Side-chain replacements in a minibinder against a MarR family regulator

The target is a MarR family transcriptional regulator from Bifidobacterium.

Target sequence: MLLRVNNEQPNRESLSASIIDSWSEGVCKPPSVALRSVHNVINRYLKVTQPDMIDGLSSGNVDIIVYLDHHKGEDVFPQDIEQRFGITRSTSCRVLGLMERKGLIAREPVPHDARMKRIVLTEQSRTIATMLRENAESMERVLLRGLDDDDIRGFMHVLDVMQTNLVASGKLGDSRQYPSLDLCEPADGPDHTAGDGMNDDEEDRKEEQ

Starting binder sequence: PTREELRAEARELIRQFRQGIAEWPGPLPERLEASRVAISALEDLAGDPDGDIRENAEIVAEARRRLAQLRRALGQ

Backbone model:
Amino acid sequence: MLLRVNNEQPNRESLSASIIDSWSEGVCKPPSVALRSVHNVINRYLKVTQPDMIDGLSSGNVDIIVYLDHHKGEDVFPQDIEQRFGITRSTSCRVLGLMERKGLIAREPVPHDARMKRIVLTEQSRTIATMLRENAESMERVLLRGLDDDDIRGFMHVLDVMQTNLVASGKLGDSRQYPSLDLCEPADGPDHTAGDGMNDDEEDRKEEQ
Amino acid sequence: PTREELRAEARELIRQFRQGIAEWPGPLPERLEASRVAISALEDLAGDPDGDIRENAEIVAEARRRLAQLRRALGQ
Repeated sequence: MLLRVNNEQPNRESLSASIIDSWSEGVCKPPSVALRSVHNVINRYLKVTQPDMIDGLSSGNVDIIVYLDHHKGEDVFPQDIEQRFGITRSTSCRVLGLMERKGLIAREPVPHDARMKRIVLTEQSRTIATMLRENAESMERVLLRGLDDDDIRGFMHVLDVMQTNLVASGKLGDSRQYPSLDLCEPADGPDHTAGDGMNDDEEDRKEEQ
Repeated sequence: PTREELRAEARELIRQFRQGIAEWPGPLPERLEASRVAISALEDLAGDPDGDIRENAEIVAEARRRLAQLRRALGQ
């Protein structure tokens, strides 16, 4: 298919026998295989670009650091970690104690109640979290090079439909484990995520990019 | 169970977790993130010869449940 949209078929909502044959004959990859291939490339890229500072950290420590960084505007207590990760008090206490001994977290009294101790990232862990976030953002920019906002929004919608179709089968257990993929939040600020509202008053910004 | 028996089981569970995570096609979904946190707890347990037997037994029991969850998700 060079440059034409194949829209002459009356059953665009259903798969054609021709496309199904191309998958079984090995001519074209089915969408699920293509997704796995790109996913593996993303993982390899992140592995070769990861910050040296995370060498030697367990992935569980990294997960907690990322969670705390995402919630840095809130007071986080050990019970929040237990609920977020679905772990017992014994496991939570052990992991948080280890991270404290490694200098990755600290416990601080809450300002109006010294008996309550919140969990905070140390300067070392804030640096790690920042480097991880920056690395992921850098990869995303490379990954999306050459795509416009409509491509990206359409792709996210397609991914959400594909997930919804499989979850709706009832074969995957609790559907609450698979939240919508259409939900978007600003990466670094509102100006980077105002795609739906850009058609009104933002042509000058689009032309400058 | 003795302290050393729990530590030996922790080391075996760590090995099985690492194998299961390596077999997972891509990053673990949110519902399986507990697997990585469980490994961190098991590593501390395995490195501490003087750990509390009751606490260690609870950590090992939770890790067994998490490994079973991971294996079910892998279709094993």

All structures and binding outcomes here are predicted by computation, not measured in a laboratory.

What do A41->L and L45->F, both in the binder's second helix, do to binding? They impair predicted binding, so the starting design remains the baseline. There, A41 rests against target R94 and L45 grazes it. The variant cannot be placed reliably on the target. Crowding by the larger side chains is plausible, but neither can be blamed alone.

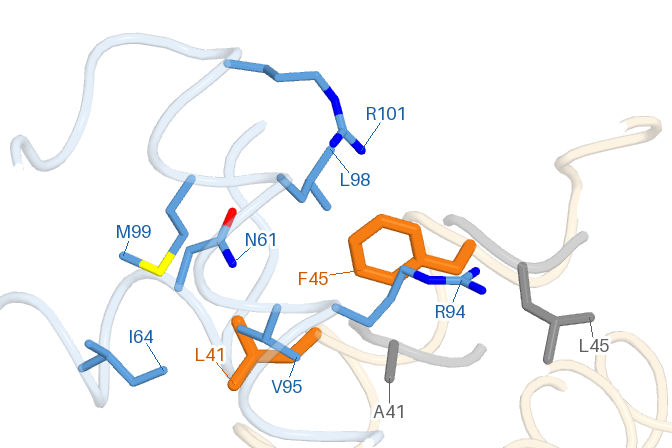
A41->L and L45->F overlaid on the baseline pose, with old side chains gray, new ones orange, and target residues including R94, V95 and L98 blue. In every panel, a dashed line is a polar contact in that particular model; only those that persist from model to model count as bonds in the text.

What's the likely effect of R36->F in helix 2 with E55->L in helix 3? Likely a loss in predicted binding, and both are dropped. Binder R36 lies against target S59 and forms a salt bridge with target D63, while binder E55 pairs with target R94. Hydrophobic side chains can make neither bridge, but the variant has no dependable modelled pose, so the cause remains uncertain.

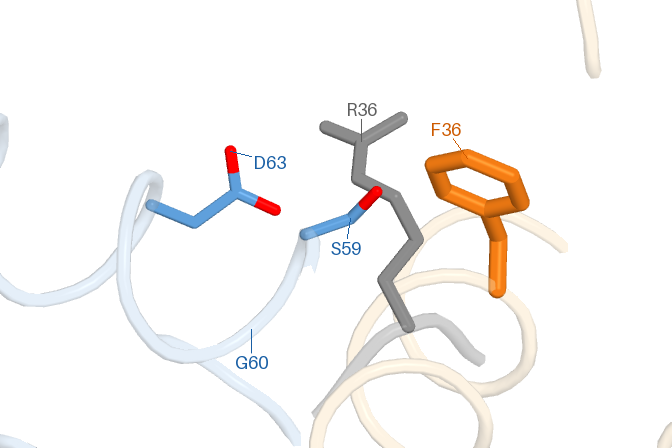
R36->F beside target S59, G60 and D63.

In the computational model, do I59->L and E62->M in helix 3 tighten or loosen the complex? They loosen it greatly, and the baseline stands. Binder I59 contacts target S90 and R94. Binder E62 lies against target I87 and T88, hydrogen bonding to T88's backbone and the hydroxyls of T88 and T91. No reliable pose emerges for the variant. Methionine's inability to reproduce that polar network may be responsible, though leucine's different branching could contribute.

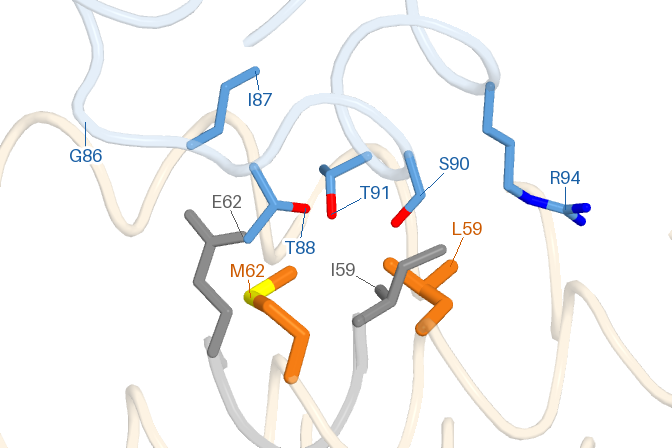
I59->L and E62->M near target T88, S90, T91 and R94.

What does A34->G in helix 2 do to binding? It greatly enhances predicted binding and enters the baseline. Alanine and glycine alike only brush target F85 and I87, but packing appears elsewhere: binder V37 on target I64, binder E62 on target T91, and binder R66 on target I87. Removing a methyl group probably lets the helices settle more snugly against this largely hydrophobic patch.

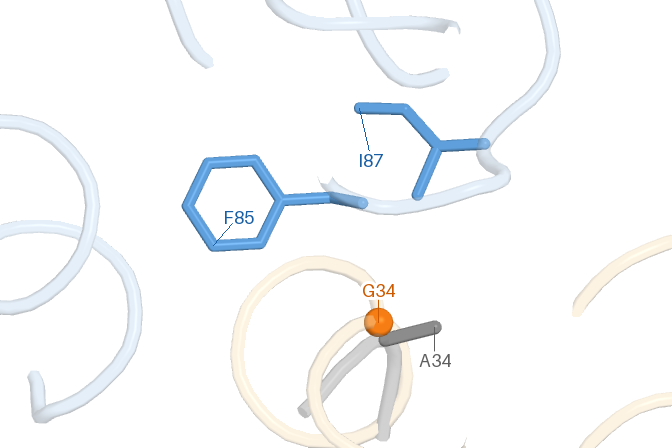
A34->G beside target F85 and I87.

What's the likely effect of E62->D with R66->I in helix 3? A gain in binding is predicted, and both join G34 in the baseline. The shorter D62 packs less widely but keeps the hydrogen bonds to target T88 and T91. I66 gives up arginine's bonds to the backbone of target F85 and G86, and only skims G86 and I87. Binder R31 gains packing on target Q177, and binder E33 on target F85, despite nearing the like-charged target D63. A shorter carboxylate may permit a closer fit, but the credit cannot be divided between the replacements.

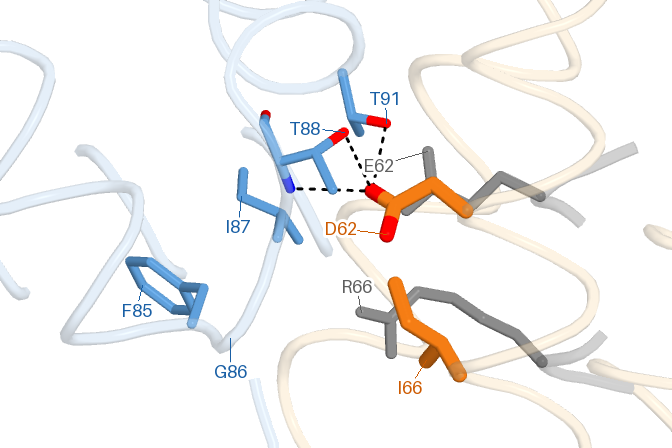
E62->D and R66->I with target F85, G86, I87, T88 and T91.

Does I59->H in helix 3 tighten or loosen the modelled complex? It loosens it greatly and is discarded. Histidine keeps isoleucine's contacts with target S90 and R94, adds hydrogen bonds to both, and touches target T91. However, binder A41 and E55 lose their contacts with R94. The rigid, polar ring may disturb the packing around that arginine at a cost the new hydrogen bonds cannot repay.

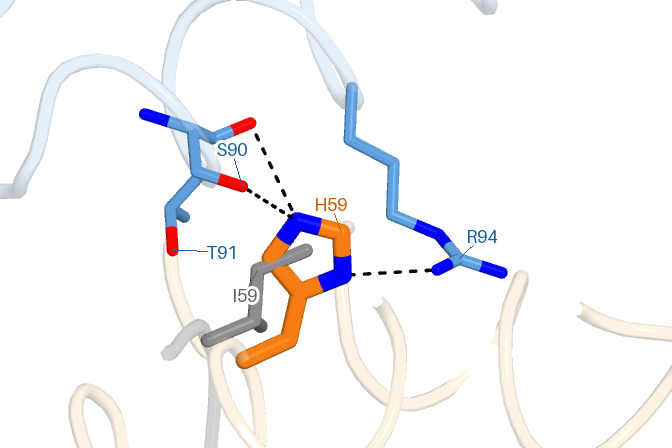
I59->H among target S90, T91 and R94.

What do E30->R and A57->E do to binding? They leave predicted binding about unchanged, and neither is kept. In helix 2, R30 still lies against target R84, but puts two positive charges together where E30 makes a salt bridge. That bridge therefore seems to contribute little. Binder position 57, in helix 3, has no lasting target contact with either side chain.

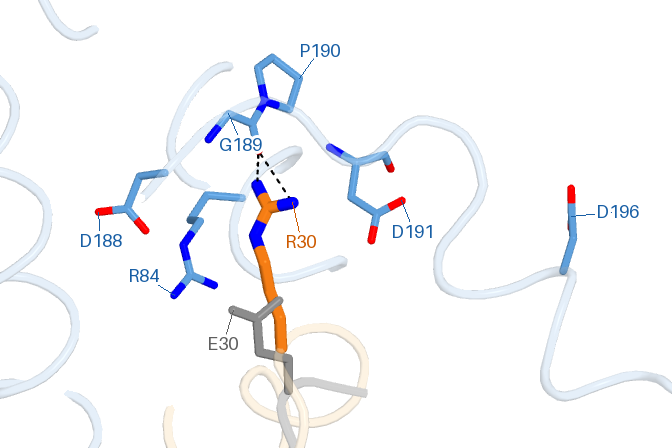
E30->R with target R84, D188, D191 and D196.

What's the likely effect of Q69->A in helix 3? Likely no real change in predicted binding, so Q69 stays. Neither glutamine nor alanine engages the target consistently, so trimming the amide presumably takes nothing useful from the interface.

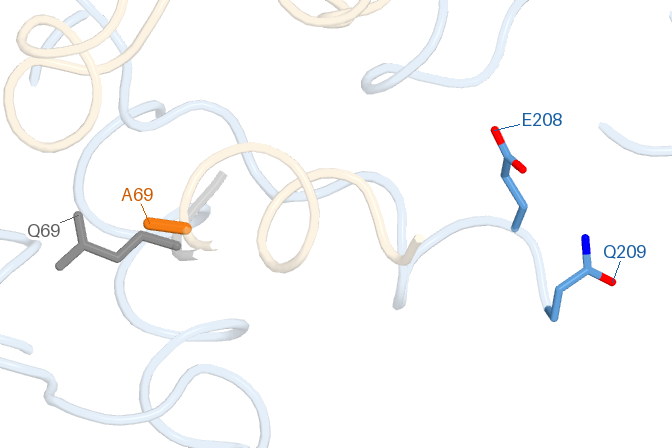
Q69->A with target E208 and Q209.

In the model, does L45->V in helix 2 tighten or loosen the complex? Neither; it is about as tight, and L45 stays. Both side chains only graze target R94. Binder D44 loses its salt bridge with target R101, which suggests that this pairing is dispensable.

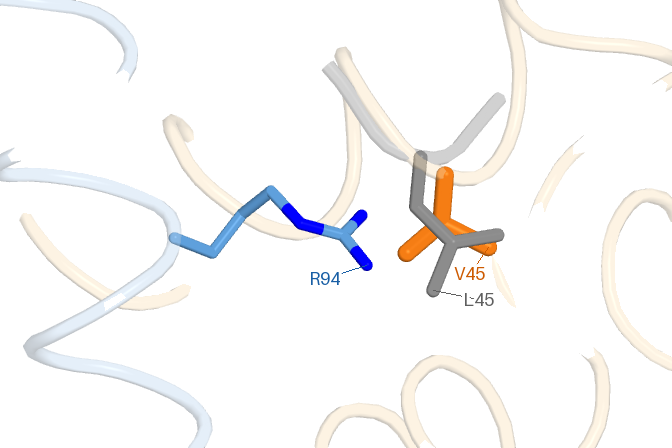
L45->V beside target R94.

What do E30->R and D44->S, both in helix 2, do to binding? Predicted binding is essentially unchanged, and the baseline holds. R30 again meets the like charge of target R84. Serine keeps D44's packing on target R94 but loses its contact with target L98 and its salt bridges to R94 and R101. The binder shifts position, which may help it absorb these losses.

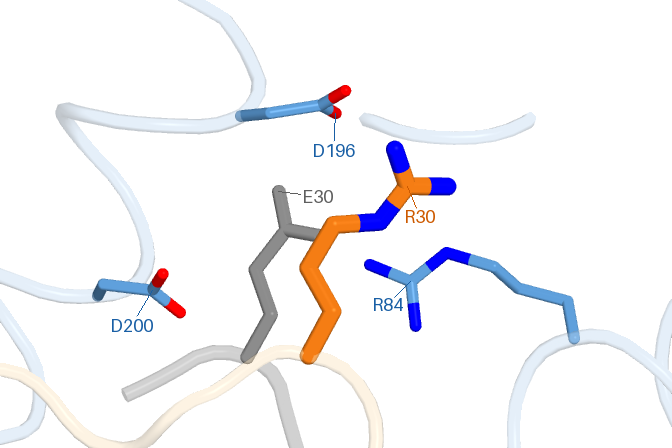
E30->R with target R84, D196 and D200.

What's the likely effect of E30->M in helix 2 with Q69->R in helix 3? No real change is predicted, and neither is carried forward. Methionine lies against target R84 without glutamate's salt bridge. R69 just reaches target G86, where Q69 has no stable partner, and the pose moves. Again, charge at binder position 30 appears unimportant.

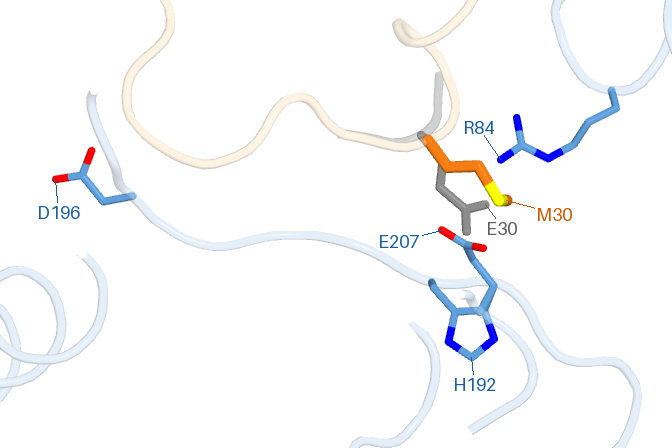
E30->M with target R84, H192, D196 and E207.

Do E33->S and R36->P in helix 2 tighten or loosen the modelled complex? Neither, so the baseline is retained. S33 trades a salt bridge with target R84 for a hydrogen bond, still touches target F85, and removes a negative charge near target D63. P36 keeps contact with target S59 but loses the bridge to D63. Binder V37 gains contact with target G60, binder S40 switches its hydrogen bond from target S58 to N61, and binder R31 stops packing against target Q177. Proline usually strains a helix, so gains and losses may be cancelling.

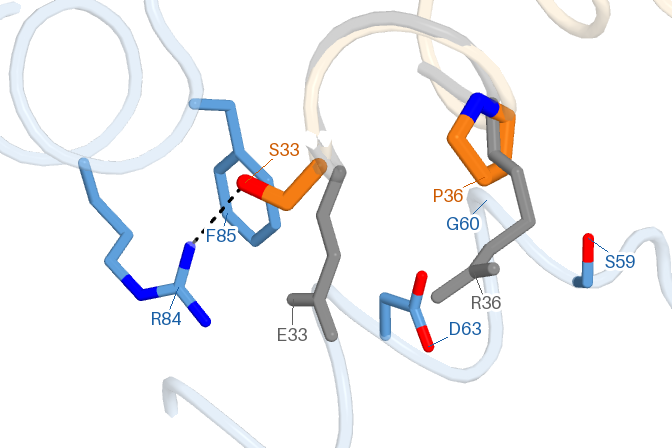
E33->S and R36->P near target S59, D63, R84 and F85.

What does I59->M in helix 3 do to binding? It leaves predicted binding much the same, and I59 stays. Methionine rests on target S90 and T91 instead of S90 and R94. Binder D48 takes over from E55 as R94's salt-bridge partner, binder S40 gains a hydrogen bond to target N61, and the bond from binder E58 to S90 now involves backbone. A flexible, nonpolar chain apparently adapts here better than histidine's ring. Since both variants lose the E55 bridge, that loss alone is unlikely to explain the histidine result.

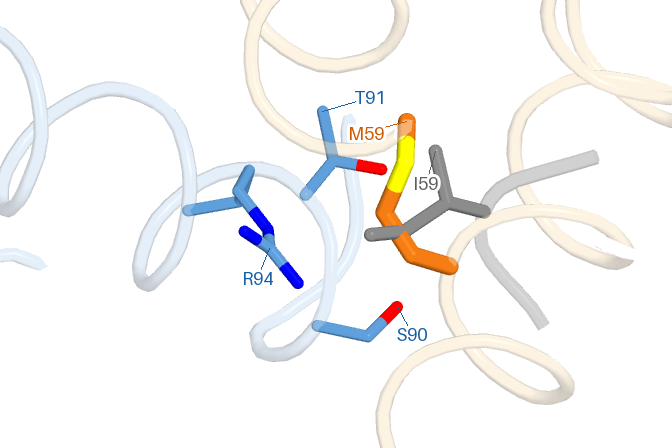
I59->M among target S90, T91 and R94.

What's the likely effect of A41->Y in helix 2? A large loss in binding is predicted, so A41 stays. Alanine sits against target R94, whereas tyrosine lies on target T91 and V95 and the binder is displaced. Binder R31, R36 and D44 lose their packing on target Q177, S59 and R94, respectively. The site probably lacks room for a large side chain, consistent with the earlier trial containing A41->L.

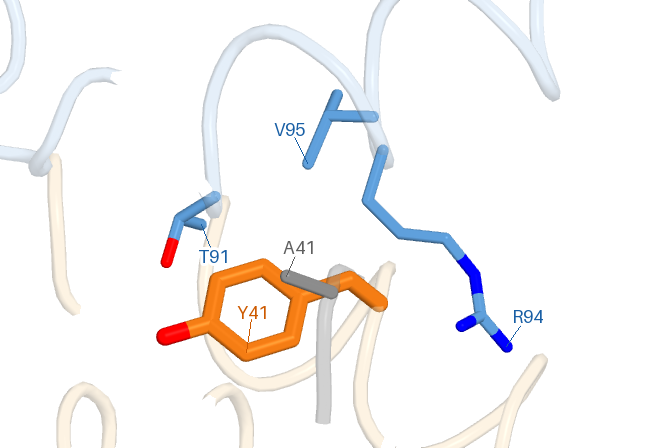
A41->Y beside target T91, R94 and V95.

In the model, does R31->K in helix 2 tighten or loosen the complex? Neither to any real degree, and R31 is retained. Arginine rests on target Q177 and hydrogen bonds to it, while the shorter lysine finds no persistent partner. The Q177 contact thus appears to add little.

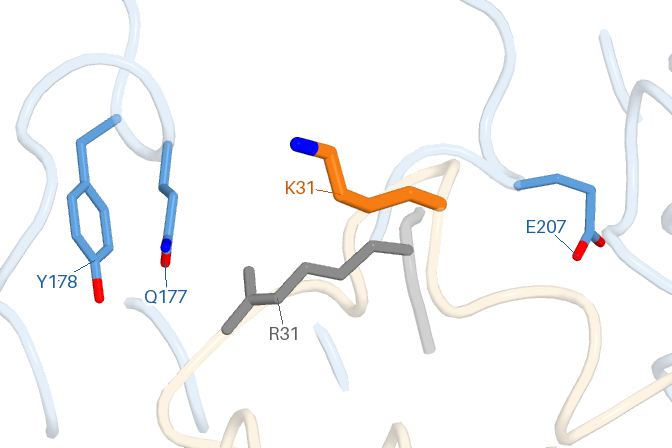
R31->K with target Q177, Y178 and E207.

What does combining R31->K with E55->K do to binding? Predicted binding stays about level, and neither is adopted. K31 only brushes target Q177, and K55, in helix 3, gives up the salt bridge to target R94 without gaining another contact. Tolerance of this charge reversal suggests that the earlier loss with R36->F and E55->L involves more than removing the E55 bridge.

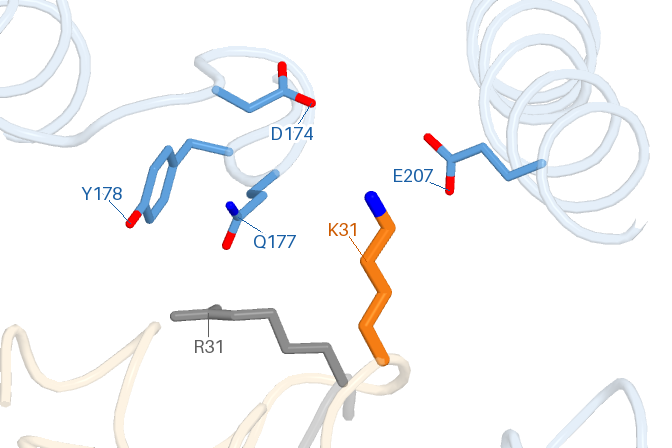
R31->K with target D174, Q177 and Y178.

What's the likely effect of R36->K in helix 2? Likely no real change in predicted binding, so R36 stays. Lysine, also long and positive, preserves both the contact with target S59 and the salt bridge with target D63, which plausibly explains the tie. Binder S40 gains a hydrogen bond to target N61 without evident benefit.

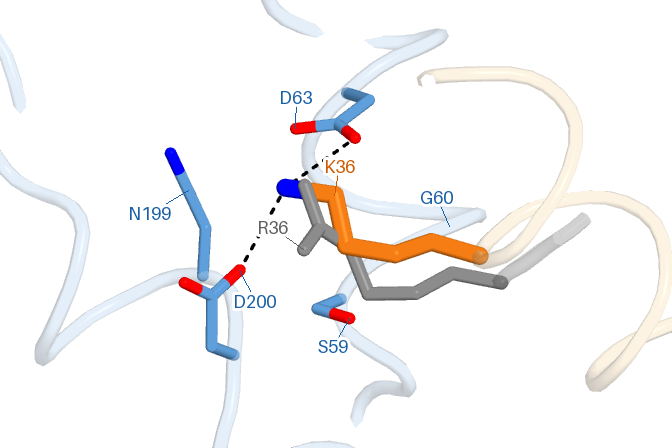
R36->K beside target S59, G60 and D63.

The best design overall carries A34->G, E62->D and R66->I. It is predicted to bind far better than the start, with a confidently modelled interface.

Final binder sequence: PTREELRAEARELIRQFRQGIAEWPGPLPERLEGSRVAISALEDLAGDPDGDIRENAEIVADARRILAQLRRALGQ

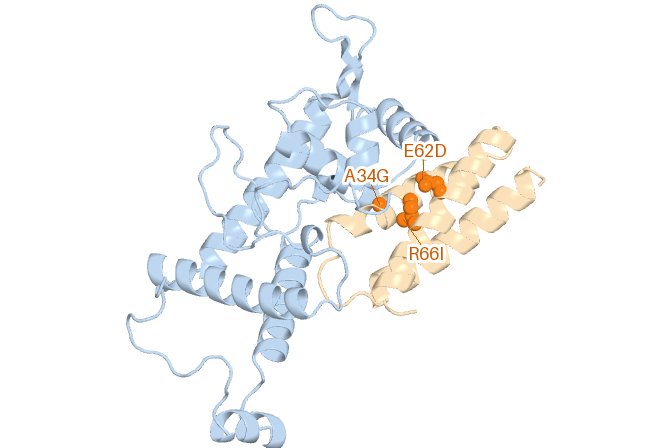
The final complex, with the target pale blue, the binder pale orange, and A34->G, E62->D and R66->I as orange spheres.

The predictions favor a close fit of binder helices 2 and 3 against the target. On helix 2, that means glycine at 34 beside target F85 and I87, and a small residue at 41 against target R94. Between them, the hydrophobic binder V37 meets target I64, F85 and V95, though no trial varies it. On helix 3, the predictions favor nonpolar isoleucine or methionine at 59, by target S90, and a carboxylate at 62 to hydrogen bond with target T88 and T91, best as aspartate accompanied by isoleucine at 66.

The salt bridges from binder positions 30, 33, 36, 44 and 55 can each be lost in some variant with little predicted change, and positions 31 and 69 also appear tolerant. The predictions disfavor bulk at 41, histidine at 59, and the pairs I59->L with E62->M and R36->F with E55->L. For this target, modelled binding seems to depend more on shape than on any one charge pair.